# Substitutions in a nanobody directed at a KTSC domain

The site considered here, on a KTSC domain-containing protein from Pseudomonadota, posed a problem of mixed chemistry. Aromatic side chains lay among charged groups and exposed backbone, so a binder had to cover nonpolar surface while satisfying the polar groups beside it. Nothing was assayed: all structures and effects on binding were model predictions.

Target sequence: MTVNIAMEAVNSSQIHSIGHDAATNTLAIRFKQRGEPAALYHYQNVTADDFAAFKGAESIGSHFGRCFKADTERFPFQRINEEKTEE

Starting nanobody: QVQLVESGGGLVQAGGSLRLSCAASGFTDPILSMHWYRQAPGKEREWVAAIMVDVGYTHYADSVKGRFTISRDNAKNTVYLQMNSLKPEDTAVYYCNVVTEKGPFENDHYWGQGTQVTVSA

Here is the predicted structure of the unmutated complex.
Amino acid sequence: MTVNIAMEAVNSSQIHSIGHDAATNTLAIRFKQRGEPAALYHYQNVTADDFAAFKGAESIGSHFGRCFKADTERFPFQRINEEKTEE
Amino acid sequence: QVQLVESGGGLVQAGGSLRLSCAASGFTDPILSMHWYRQAPGKEREWVAAIMVDVGYTHYADSVKGRFTISRDNAKNTVYLQMNSLKPEDTAVYYCNVVTEKGPFENDHYWGQGTQVTVSA
């Protein structure tokens, strides 16, 4: 997916930042690896209400795992290729 | 010729430990995540743990957090579930689930046959 989604940093040991595009109902997650920003993933079928609940959760990582990771049939996802592209 | 082979189940006393294995072979699509689920008799299948293979993200159901550890051996393409401090309520058939990237926002799900874990009081 080529949609650019604005990202907001979060306090999590495993998630660096999150974002949402309401027009496409797309959740963006940038994970951490060894404490550093790592791969970017997009999840489909995430409504603005789903994202608001996620963003407001007591634990971002726990909410992601419980709600989105555990139900991957409802929320198809894709790793976003961030290799160099046209300018 | 995709195969998921689960092993390591058995009978154990409460407080004991087991290590489940799920060996994956024959996959041609990239594996994105691997999961463990369980199902006790008469209950719905319950998600237990997940790992995202490229970044190492792990997460656990509240009922097993602190007692179970999911891990992966990339060289063997095998996922493990280390189960410590087992309780009778952990008794279930445990299933391995692998999620692949078939295409843009298109995932295939593969399930193992299950392995029985029985925890006696």
């Amino acid at each position: 997916m080529t949609v650019n989604i604005a990202m907001e940093a979060v306090n999590s040991s495993q998630i660096h930042s999150i974002g949402h595009d309401a027009a496409t109902n797309t959740l963006a997650i940038r994970f951490k690896q060894r404490g550093e920003p790592a791969a970017l993933y997009h999840y489909q079928n995430v409504t603005a209400d789903d994202f608001a609940a996620f963003k407001g959760a007591e634990s971002i990582g726990s909410h992601f795992g419980r709600c989105f990771k555990a139900d991957t049939e409802r929320f198809p996802f894709q790793r976003i290729n961030e290799e160099k592209t046209e300018e | 010729q995709v195969q998921l082979v689960e092993s390591g189940g058995g009978l154990v006393q409460a407080g004991g430990s087991l290590r489940l294995s799920c060996a994956a072979s024959g996959f041609t699509d990239p594996i994105l995540s691997m999961h463990w689920y369980r199902q006790a008799p008469g209950k719905e299948r319950e998600w237990v743990a997940a790992i995202m293979v490229d970044v190492g993200y792990t997460h656990y159901a509240d009922s097993v957090k602190g007692r179970f550890t999911i891990s992966r051996d990339n060289a063997k393409n095998t996922v493990y579930l280390q189960m410590n401090s087992l309780k009778p309520e952990d008794t279930a058939v445990y299933y391995c689930n692998v999620v692949t990237e078939k295409g843009p926002f298109e995932n295939d799900h593969y399930w193992g046959q299950g392995t029985q874990v029985t925890v006696s009081a």

Residues were numbered sequentially along each chain, without an antibody scheme. Each variant was made from, and compared with, the best design so far, termed the template.

## 1. D54E+F105A

In CDR2, D54 formed a salt bridge with target R79 and hydrogen bonds to Y41 and Q33. In CDR3, F105 lay against target H42, Q44 and P76 to Q78. With D54E+F105A applied, predicted binding was greatly reduced. No reliable complex emerged, and neither substitution could be singled out.

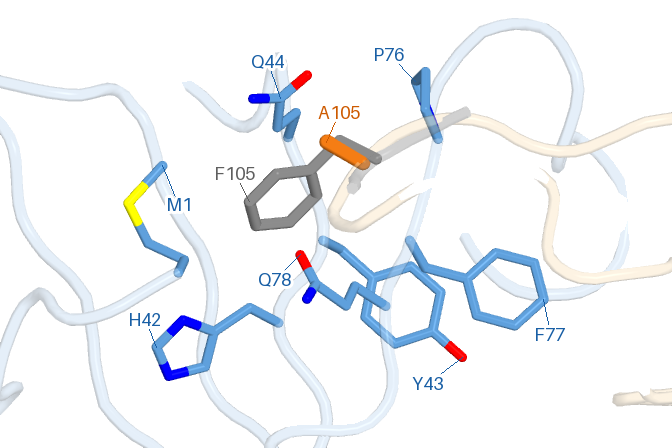
F105A overlaid on the template's pose near target H42, Q44 and F77, with the old side chain gray, the new orange and target residues blue. Only one of the repeated predictions is pictured each time, with dashes for its possible hydrogen bonds; a bond that most other predictions lack is treated as absent in the text.

## 2. F105A

F105A alone removed the ring that spanned target H42, Q44 and P76 to Q78. Introducing it left predicted affinity about the same, and the template was kept. A105 still touched target Q44 and hydrogen-bonded through its backbone to Q78. The ring therefore seemed dispensable, implying that the preceding loss involved D54E in that particular background.

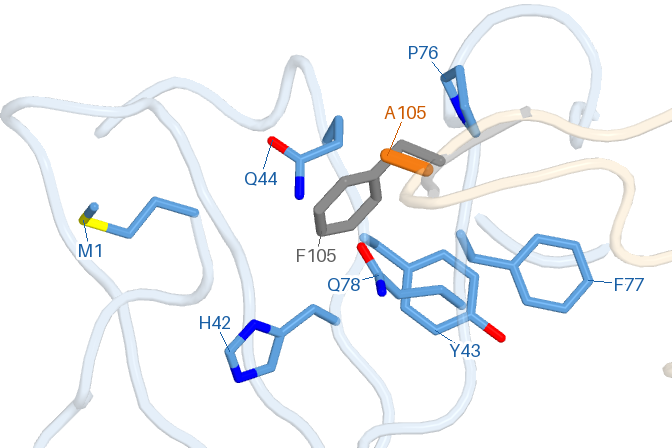
F105A beside target H42, Q44, F77 and Q78.

## 3. L32V+S33N+E101D

In CDR1, L32 rested on target F77 and S33 hydrogen-bonded to target K69, while E101 of CDR3 grazed target Q78. Where these substitutions were made, computed affinity fell steeply. The nanobody could not be placed reliably. Reshaping adjacent CDR1 side chains may have spoiled their fit, although E101D could also have contributed.

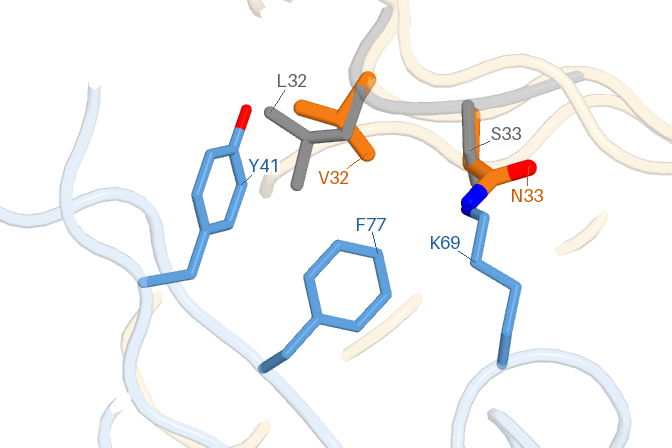
L32V+S33N overlaid on the template's pose near target Y41, K69 and F77.

## 4. D54E+H59Q

Within CDR2, D54 engaged target Q33, Y41 and R79, and H59 lay against S62 and G65 of a target helix. The D54E+H59Q variant was predicted to be a far better binder and became the template. E54 preserved the aspartate's polar bonds and leaned on target R79, while Q59 added a hydrogen bond to the backbone of target G61. The longer acid and flexible amide plausibly seated CDR2 better together, but their contributions were not separated.

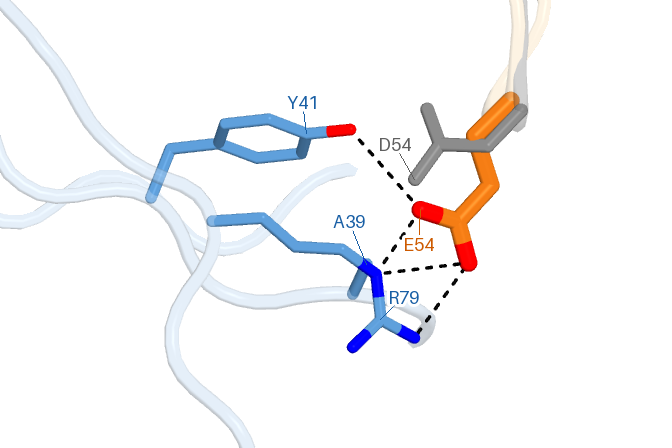
D54E beside target A39, Y41 and R79.

## 5. T58L+Q59L+F105Q

The backbone of binder T58 bonded to target Q14, Q59 met target G61, S62 and G65, and F105 covered the target strands around H42 and F77. The computed verdict was that the change destabilized binding. L58 had no persistent partner, L59 shifted to target F64 and K69, and Q105 retained only target Q44 and Q78. Binder Y57 also lost its hydrogen bonds to the helix, suggesting that CDR2 had been displaced.

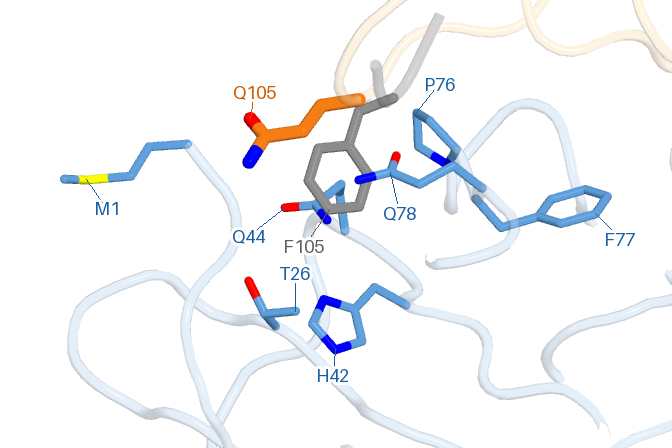
F105Q beside target H42, Q44, F77 and Q78.

## 6. E101Q

E101 in CDR3 rested against target Q78. With E101Q applied, modelled binding was enhanced, and the substitution was carried forward. Q101 kept that contact and gained a hydrogen bond to the backbone of target R79. Glutamine matches glutamate in size but is neutral and can donate hydrogen bonds, which probably suited this stretch of strand.

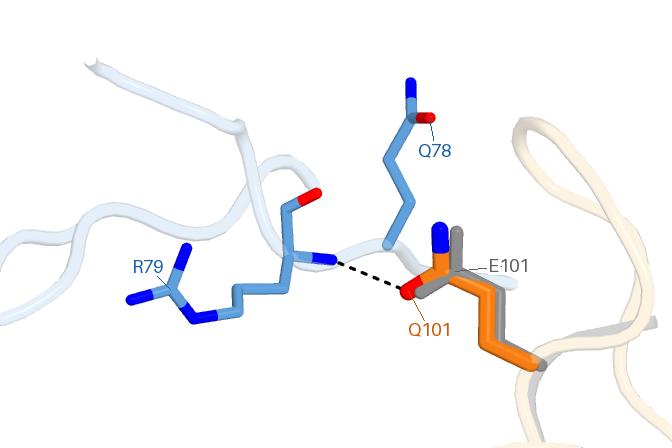
E101Q beside target Q78 and R79.

## 7. Q59H+Q101E+D108E

Binder Q59 and Q101 bonded to the target backbone at G61 and R79, respectively, whereas D108 in CDR3 had no stable contact. Introducing the two reversions with D108E sharply lowered predicted affinity. No dependable pose was found. Q101E undid a favorable substitution, and E54 was again paired with H59, as in variant 1, hinting that this pairing was poorly tolerated.

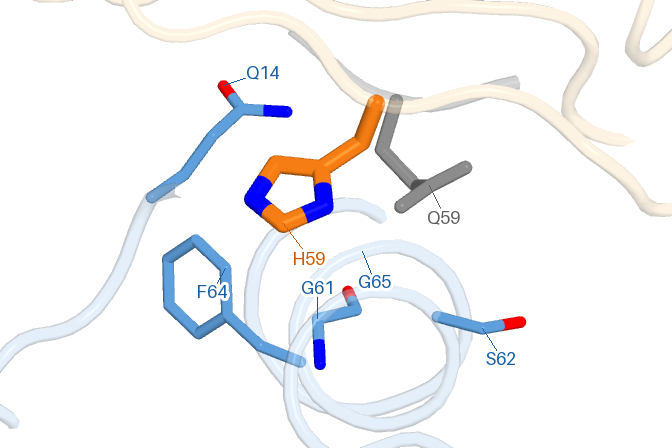
Q59H beside target G61, S62 and G65.

## 8. L32I+H35L+Q59V

In CDR1, L32 touched target F77 and H35 touched target K69 and T72; Q59 of CDR2 met target G61, S62 and G65. Where these substitutions were made, predicted affinity climbed, giving a new template. I32 additionally reached target Y41, L35 only brushed the histidine's former partners, and V59 stayed on target S62 and G65 without the hydrogen bond. Binder Y37 and N97 gained contacts with target T72. Better overall packing was a likely cause, though no single substitution could be credited.

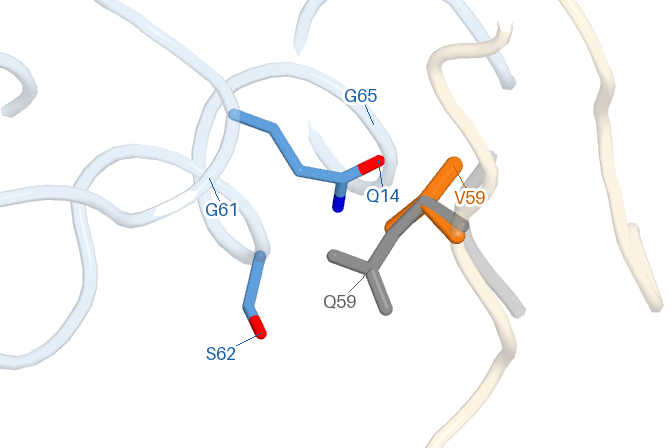
Q59V beside target G61, S62 and G65.

## 9. Y57T+V59T+V99L

Y57 in CDR2 nestled among target Q14, F31, G61 and F64 and bonded to the helix backbone. Binder V59 touched target S62 and G65, and V99 touched target F77. This variant was predicted to be a far worse binder than the template. Its placement was uncertain, but threonine was probably too small to fill the space left by the ring.

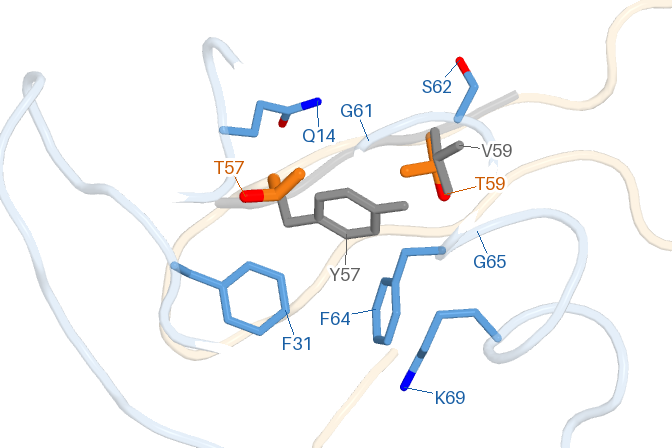
Y57T+V59T overlaid on the template's pose near target F31, G61, S62 and F64.

## 10. I32L+N107E+H109F

Binder I32 contacted target Y41 and F77. In CDR3, N107 bonded to the backbone of target F77, and H109 bonded to target T72 while touching E73. The change was computed to be strongly destabilizing for binding. No credible complex remained to explain this, although a carboxylate at 107 and a phenyl ring at 109 would both lack hydrogen-bond donors.

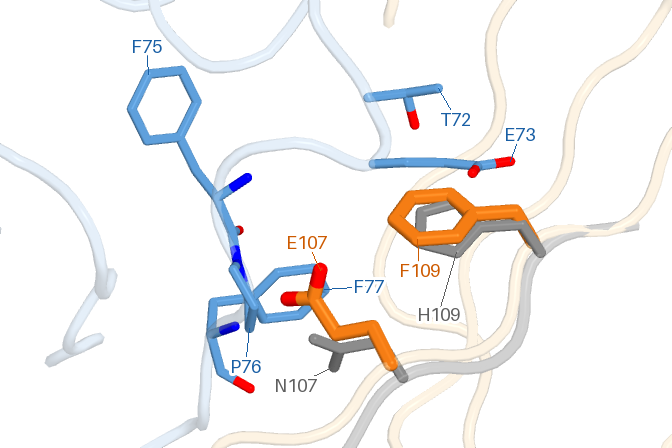
N107E+H109F overlaid on the template's pose near target T72, E73 and F77.

## 11. I32T+E54P+V55F

Binder I32 lay on target Y41 and F77, E54 held target Q33, Y41 and R79, and V55 touched target F31. With all three replaced, expected binding was greatly reduced. The geometry was unresolved. Proline would remove the salt bridge and constrain the CDR2 backbone, and phenylalanine might crowd target F31.

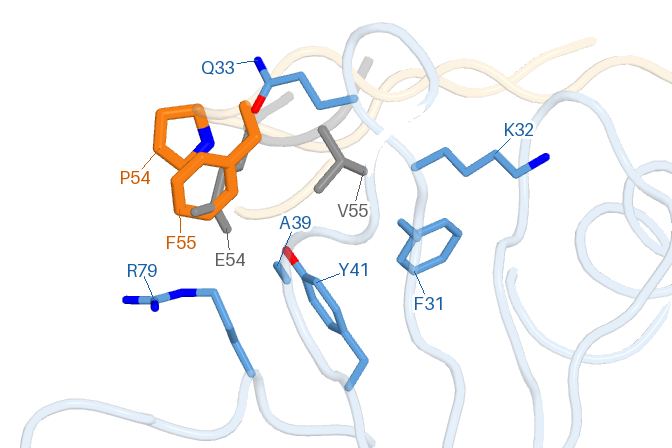
E54P+V55F beside target F31, Q33, Y41 and R79.

## 12. I32M+V55I+N107K

Binder I32 and V55 covered the target aromatics F31, Y41 and F77, while N107 bonded to the backbone of the last. Introducing these substitutions markedly lowered predicted affinity, and no convincing pose was obtained. As in variant 10, a charged residue had replaced N107, suggesting a preference for a small neutral amide, though neither variant isolated it.

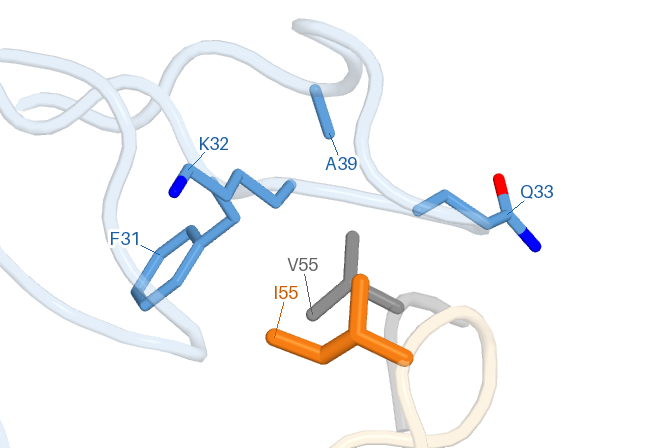
V55I beside target F31, K32, Q33 and A39.

## 13. I32S

I32 in CDR1 bridged target Y41 and F77. Where I32S was made, computed affinity was roughly preserved, and the template stood. S32 touched only target F77, while binder L35 settled against target K69. A large hydrophobic side chain thus appeared unnecessary at position 32.

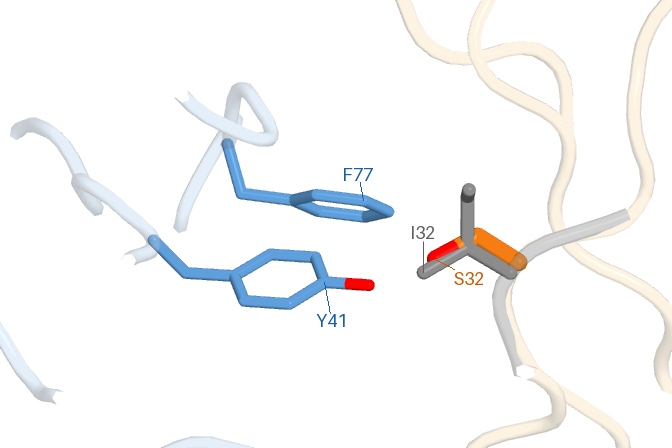
I32S beside target Y41 and F77.

## 14. I32M+Y57H+H109N

Binder I32 met target Y41 and F77, Y57 linked target Q14 and F31 to the helix, and H109 met target T72 and E73. The variant was modelled as a far worse binder than the template. M32 additionally reached target R79, and N109 kept only the bond to target T72. H57 bonded to the backbone of target K32 but left G61, F64 and G65. This withdrawal from the helix may have outweighed the new contacts.

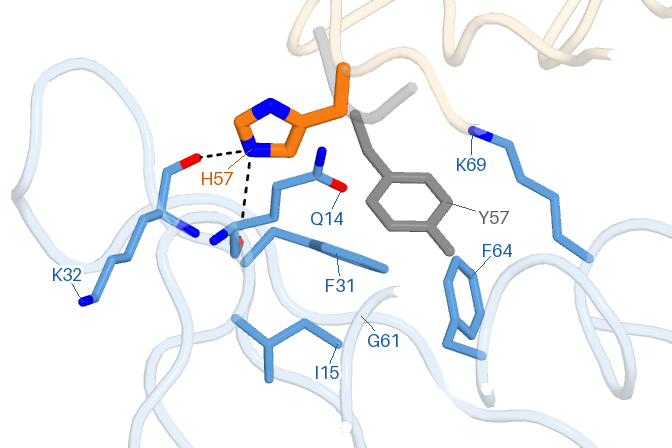
Y57H beside target Q14, F31, K32, G61 and F64.

## 15. V55N+N97Q

V55 in CDR2 rested on target F31, and N97 in CDR3 hydrogen-bonded to target T72. The predicted verdict was a severe destabilization of binding. Without a trustworthy structure, the cause stayed open: asparagine may have been too polar for the aromatic contact, or glutamine too long for the hydrogen bond.

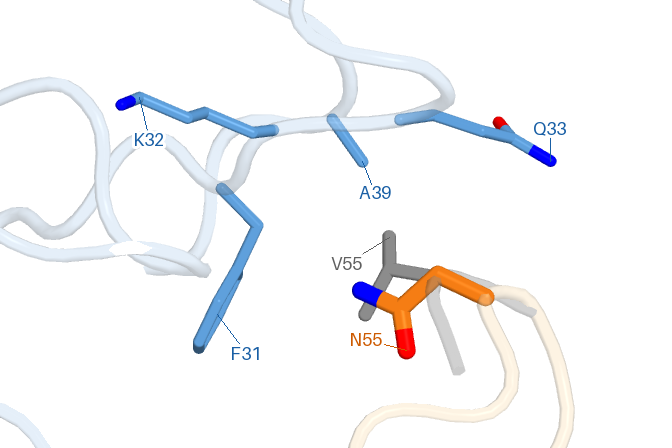
V55N beside target F31, K32, Q33 and A39.

## 16. Y57F+F105Y

Binder Y57 sat against target F31 and F64 and bonded to the backbone of G61 and G65, while F105 covered the target strands around H42 and F77. With Y57F+F105Y applied, predicted binding was about maintained, and the template was retained. F57 lost the hydrogen bonds but kept its packing and added target I15; Y105 gained a hydrogen bond to target Q78. The ring at 57 probably mattered more than its hydroxyl, unless Y105 compensated.

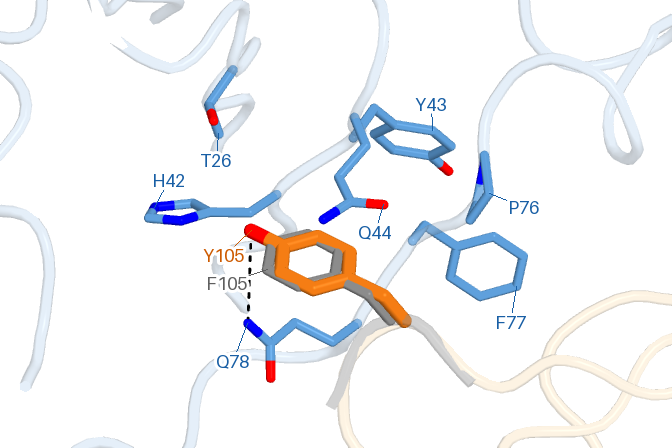
F105Y beside target H42, Q44, F77 and Q78.

## The resulting design and the preferences of the site

The best design was variant 8, which carried L32I+H35L+D54E+H59V+E101Q and was predicted to bind far better than the starting nanobody, with a confidently modelled interface.

Final sequence: QVQLVESGGGLVQAGGSLRLSCAASGFTDPIISMLWYRQAPGKEREWVAAIMVEVGYTVYADSVKGRFTISRDNAKNTVYLQMNSLKPEDTAVYYCNVVTQKGPFENDHYWGQGTQVTVSA

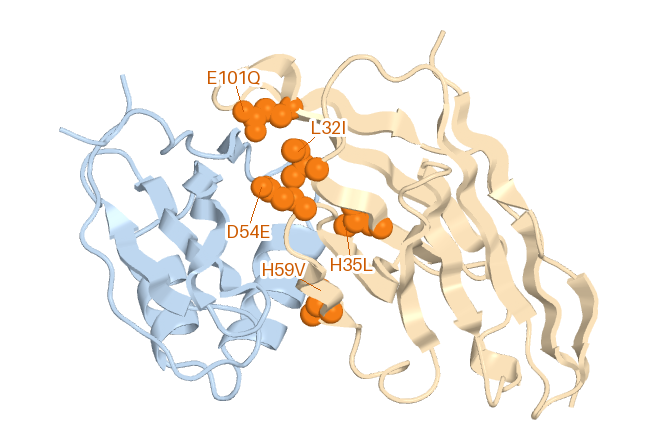
The whole final complex, with the target pale blue, the binder pale orange and side chains differing from the start as orange spheres.

The predictions favored an interface built around CDR2: a six-membered aromatic ring at 57 against target F31 and F64, nonpolar M52 and V55 beside it, and glutamate at 54 paired with target R79, accompanied by glutamine or valine at 59. In CDR3 they favored neutral hydrogen-bonding side chains, most clearly glutamine at 101 against the target backbone. Binder N107 at target F77, N97 and H109 at target T72, and S33 of CDR1 at target K69 fitted the same pattern, although these were altered only in combination.

Positions 32 and 105 each tolerated a small side chain despite the packing lost. The changes to avoid, on the weaker evidence of combined substitutions, were a smaller polar residue at 57, a charge at 107, proline at 54, histidine at 59 alongside E54, and a bulkier or polar replacement for V55.